Student: Which surface of the target, a putative DNA binding protein, does this 80-residue minibinder cover?

The target sequence is MKYSRQEVARRIREARIARRMSQKALGDLVDMNSTAICRTETGQRTVTLEQAAAIAEVLGIDFGQLLGHSTDEILTPAGELRIMADRLLVIADVLDAATRTDTEESQP

The starting binder is MDINELIRLAKKFIDKLLKRAAEPESPEDRKNTYKYIKKQAKKFPDNIREFVDVIEKSGSDSAEQESLYNKIASDLKRAL

Tutor: Mainly one helical face, where target L81, M84, A85, L88 and L95 form a nonpolar stripe bordered by charged E80, R82, D86 and D96. The binder lays its first two helices along it. Every structure and binding outcome here is computed rather than measured.

Student: Say we put I14K and E56R into the binder. Gain, loss, or no real change?

Tutor: A large predicted loss, with no reliable placement on the target. Binder I14, in helix 1, originally rests against target M84, R87 and L88, while E56, in helix 2, forms a salt bridge with target R82. Burying a lysine or facing one arginine with another could each be costly.

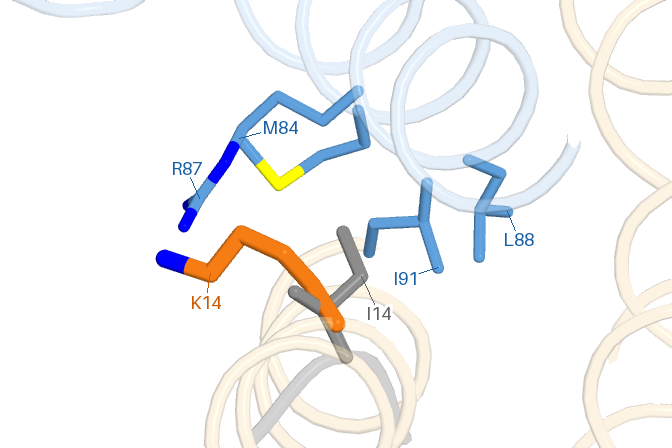
I14K is overlaid on the earlier pose, with the old side chain gray, the new one orange, and target M84, R87, L88 and I91 blue. In every panel, a dashed line is a polar contact in that particular model; the text counts only contacts that most of the models share.

Student: How do K11Y, A41L and V52K alter recognition of the target?

Tutor: Predicted recognition worsens sharply, and no convincing complex emerges. The variant removes binder K11's salt bridge to target E80, adds bulk against target L88, and puts a charge where V52 meets target A78, L81 and R82. Any of these could contribute.

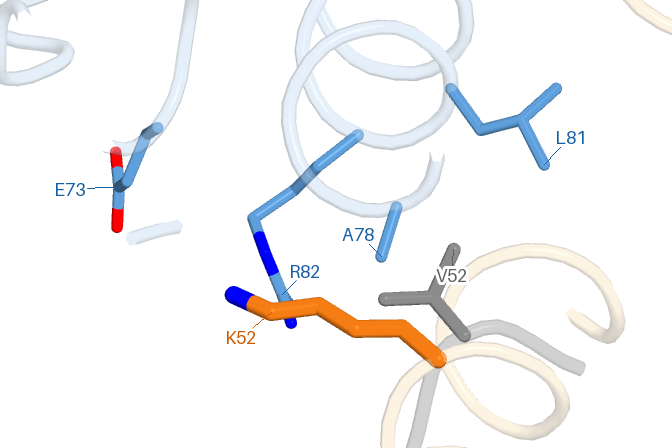
V52K is overlaid on the earlier pose near target A78, L81 and R82.

Student: Do Y34F, A41R and E56V strengthen binding?

Tutor: No, predicted binding gets much weaker, leaving the pose uncertain. Binder Y34, lying against target L95, A98 and T99, loses only a hydroxyl. Likelier culprits are an arginine crowded against target L88 and the missing salt bridge to target R82, though neither is tested alone.

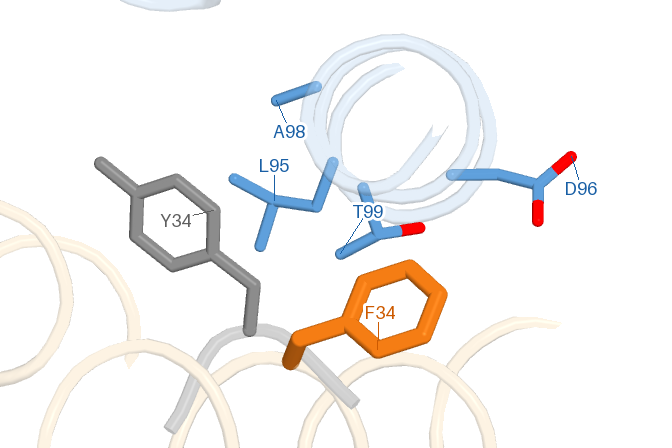
Y34F is overlaid on the earlier pose near target L95, A98 and T99.

Student: Does I48E alone improve binding?

Tutor: No, it makes modelled binding far worse, with no dependable pose. Binder I48, in helix 2, covers target L81 and A85. A glutamate there would presumably shed its water without finding a polar partner in return. The starting design remains the running best.

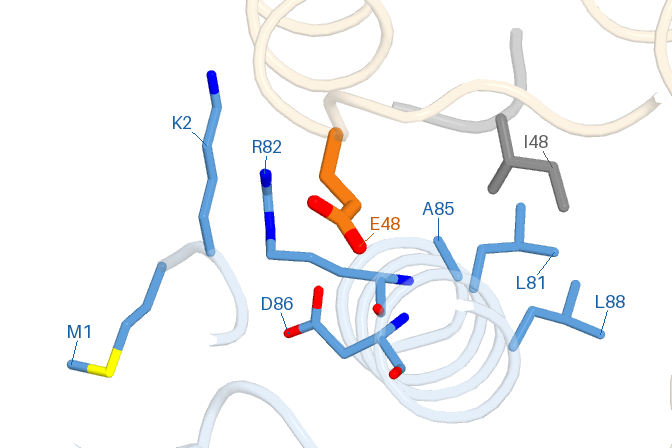
I48E is overlaid on the earlier pose near target L81, R82 and A85.

Student: How do K38I and P45A look for binding?

Tutor: Promising: predicted binding improves, and this becomes the running best. Binder position 38 gives up its salt bridge to target D96, but isoleucine keeps touching A92 and D96 and adds L95. Binder A45 retains proline's contacts with target A85, L88 and L89, and binder A21 also reaches L95. Better nonpolar coverage or a more relaxed helix 2 could explain the gain.

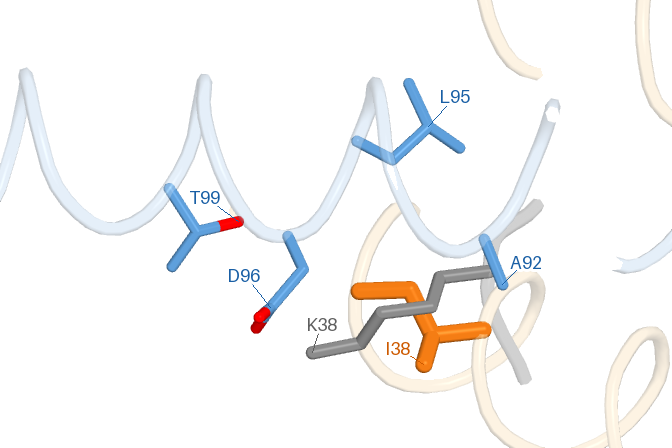
K38I is shown with target A92, L95, D96 and T99.

Student: Suppose we add K42R and R49Y. Gain, loss, or neither?

Tutor: No real change is predicted, so neither is kept. Binder R42 still touches target A92 and adds a salt bridge to D96. At binder position 49, tyrosine removes a positive charge near target K2 and hydrogen bonds to D86. However, binder V52 loses target R82, so gains and losses may cancel.

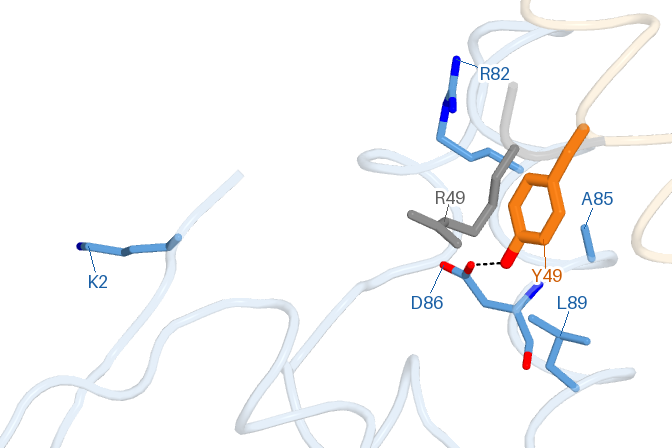
R49Y is shown with target K2, R82, A85, D86 and L89.

Student: What do L18R, F44L and A45V do to recognition?

Tutor: It is predicted to worsen greatly. Binder position 18 keeps target L49 but loses I91, while position 44 only grazes target L88 either way. Binder V45 keeps alanine's partners, yet nearby A41 and K42 lose target L88 and A92, respectively. Valine may be propping helix 2 away, although this variant cannot separate the mutations.

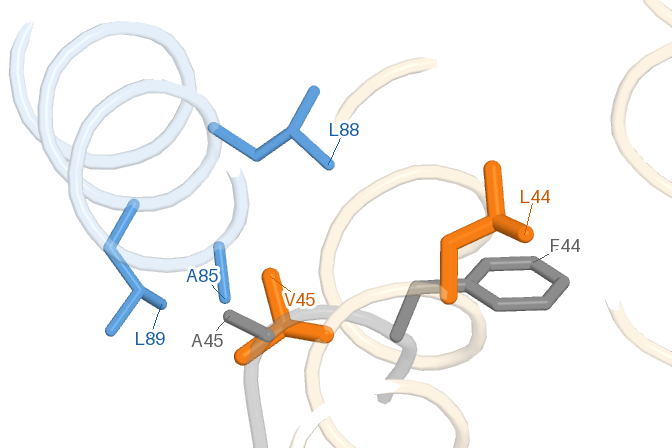
A45V and F44L are shown with target A85, L88 and L89.

Student: Does L6A strengthen the binder's hold?

Tutor: Yes, it strengthens predicted binding and is carried forward. Alanine still touches target L81 from helix 1. Elsewhere, binder I3 gains target A78 and binder F44 settles against target L88, while binder L18 loses target L49. The smaller side chain plausibly lets the helices seat better.

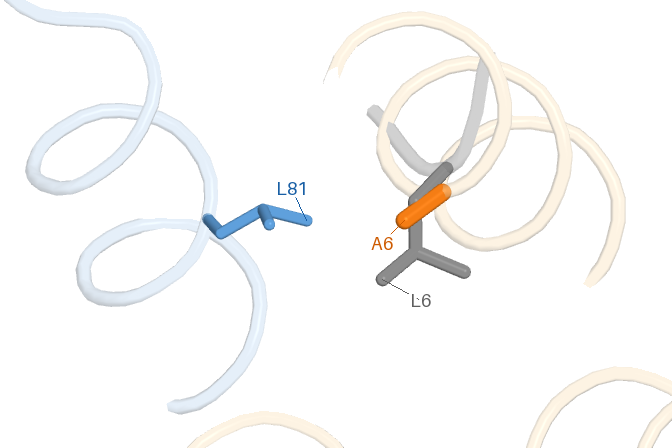
L6A is shown with target L81.

Student: Does A45V by itself improve binding?

Tutor: No, computed binding is far worse. Valine touches target A85, L88 and L89 just as alanine does, but binder K42, R49 and V52 lose target A92, A85 and A78, respectively. This suggests a tight spot where a branched side chain disturbs the fit along helix 2.

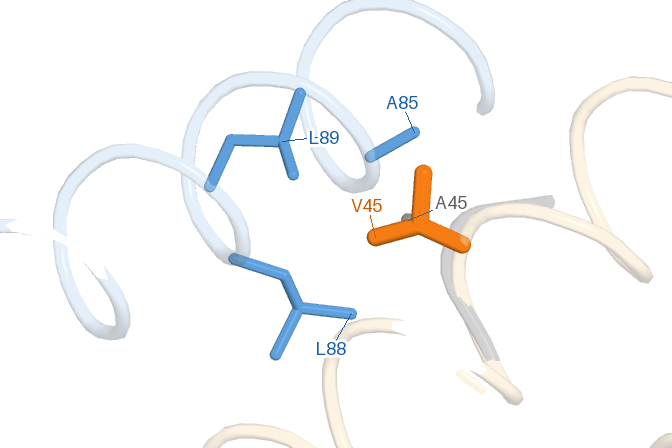
A45V is shown with target A85, L88 and L89.

Student: How does A6L with K35R look?

Tutor: Poor; predicted binding deteriorates severely. Leucine still meets target L81, but the binder's recent I3 and F44 contacts disappear, as does its R49 salt bridge to target D86, although it regains target L49. Binder position 35 has no lasting contact either way. Given the L6A result, restored bulk is the likelier cause.

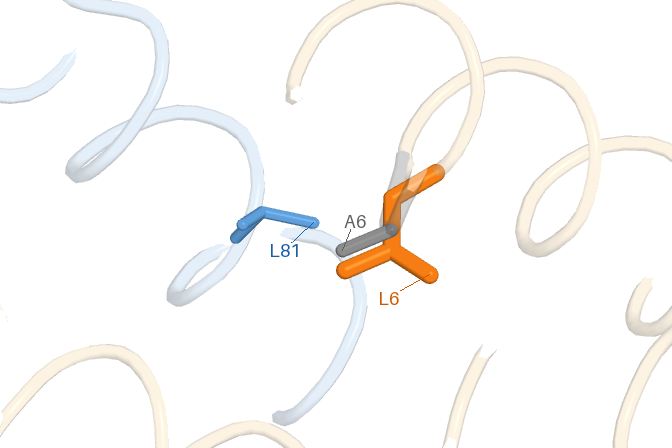
A6L is shown with target L81.

Student: Say we introduce D2Q, Y34A and R49Y. Is that a gain, a loss, or no change?

Tutor: A predicted gain, and all three enter the running best. Binder Y49 replaces a salt bridge to target D86 with a hydrogen bond, bonds to the backbone of target M1, and removes a like charge near target R82. Binder D46 also pairs with target K2. Meanwhile, Y34A gives up most of its contact with target L95, A98 and T99, and binder position 2 stays off the interface. Since R49Y is neutral alongside K42R on an earlier design, it cannot take sole credit.

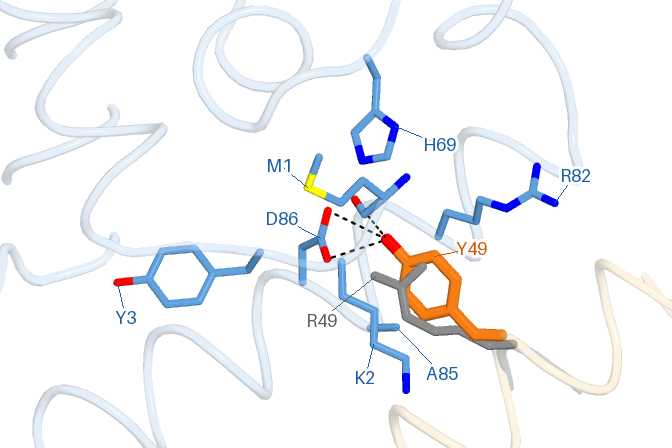
R49Y is shown with target M1, K2, R82, A85 and D86.

Student: How does F13L alter recognition?

Tutor: Predicted recognition is essentially unchanged, so F13 stays. Both side chains reach target L88 from helix 1, though binder F44 loses its own contact there. The aromatic ring seems dispensable when another sizeable nonpolar group replaces it.

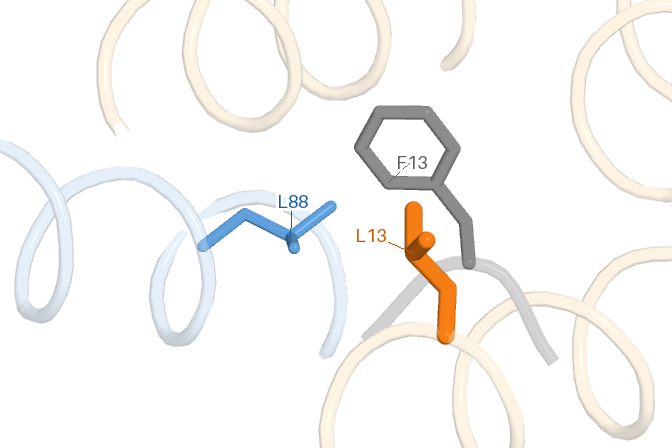
F13L is shown with target L88.

Student: Do K31R, A45N and E56I strengthen binding?

Tutor: No, binding is expected to be much weaker. Binder N45 adds a hydrogen bond to the backbone of target A85, but binder K42 loses target A92, as it does with valine at 45. E56I removes a salt bridge to target R82, and K31R loses a glancing contact with target T99. Crowding and the lost charge pair are both plausible causes.

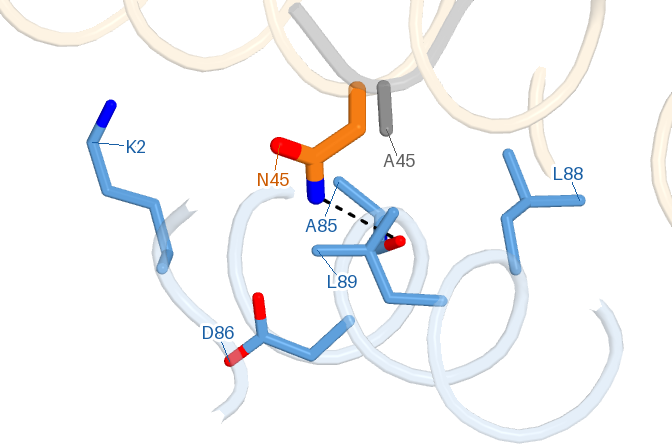
A45N is shown with target A85, D86, L88 and L89.

Student: Do L17Q and E56D improve binding?

Tutor: No, the prediction is roughly neutral, and neither is kept. Binder D56 preserves the salt bridge to target R82 despite being shorter. Binder Q17 lets go of target I91 and F44 slips off target L88, while binder A34 gains target L95. Position 17 appears fairly tolerant.

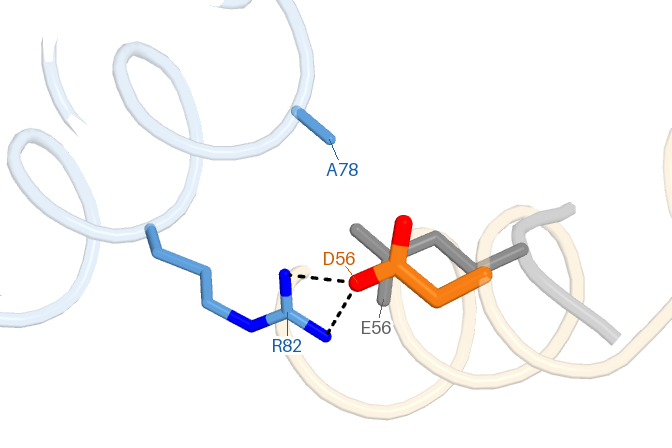
E56D is shown with target A78 and R82.

Student: How do I7H, I37P and F51L look for binding?

Tutor: Poor; modelled binding falls steeply, with no trustworthy pose. In the running best, binder I7 spans target P77, E80, L81 and M84, I37 meets target L95, and F51 meets target L81. Histidine adds polarity, proline may disrupt helix 2, and leucine offers less surface, but their separate effects are unknown.

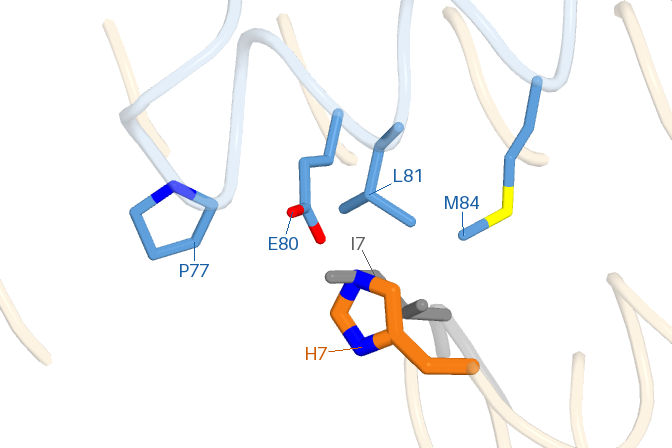
I7H is shown with target P77, E80, L81 and M84.

Student: Suppose we make I14Q, F44M and I48W. Gain, loss, or no real change?

Tutor: A predicted loss. Binder Q14 keeps isoleucine's partners and hydrogen bonds to target R87, M44 stays on target L88, and W48 spreads beyond target L81 and A85 to M84 and L88. However, binder I3, A6 and I7 lose target A78, L81 and P77, respectively, and binder E56 nears the like-charged target E73. Tryptophan may displace helix 1, or glutamine may suit its nonpolar surroundings poorly.

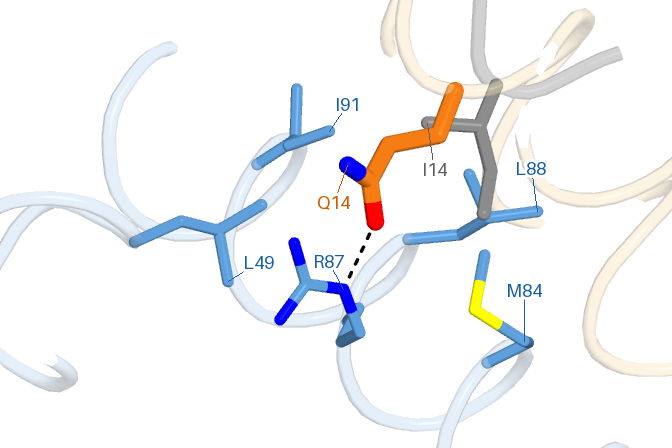
I14Q is shown with target L49, M84, R87, L88 and I91.

Student: Which design comes out best overall?

Tutor: The one carrying D2Q, L6A, Y34A, K38I, P45A and R49Y. It is predicted to bind far better than the start, with a confidently modelled interface.

Its sequence is MQINEAIRLAKKFIDKLLKRAAEPESPEDRKNTAKYIIKQAKKFADNIYEFVDVIEKSGSDSAEQESLYNKIASDLKRAL

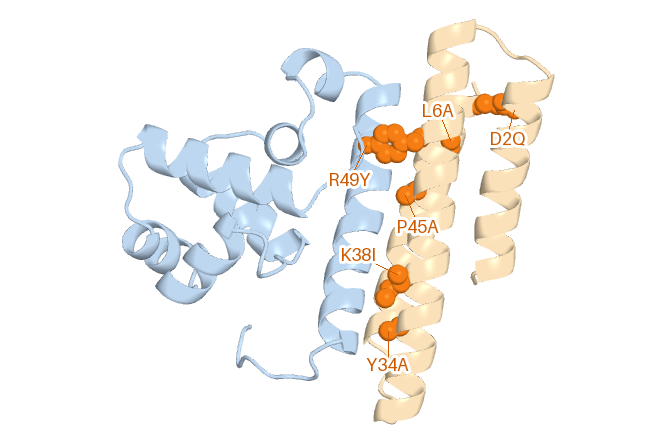
The whole final complex is shown with the target pale blue, the binder pale orange, and side chains that differ from the start as orange spheres.

Student: What does this target want from a binder?

Tutor: The predictions favor nonpolar cover along the target stripe from L81 to L95, supplied by binder I7, I14, I37, I38, I48, F51 and V52, with phenylalanine or leucine at 13. The case for I48 is direct, while most others rest on combined mutations. They also favor alanine at binder positions 6 and 45, where small side chains appear to let the helices sit close.

At the rim, the favored design keeps binder K11 opposite target E80, D46 opposite target K2, and acids at 53 and 56 opposite target R82, with Y49 hydrogen bonding to target M1 and D86. The predictions argue against burying charge in the stripe, enlarging binder positions 6, 45 and probably 41, or dropping the acid at 56. They also suggest avoiding any new hydrogen bond that costs the neighbouring residues their fit.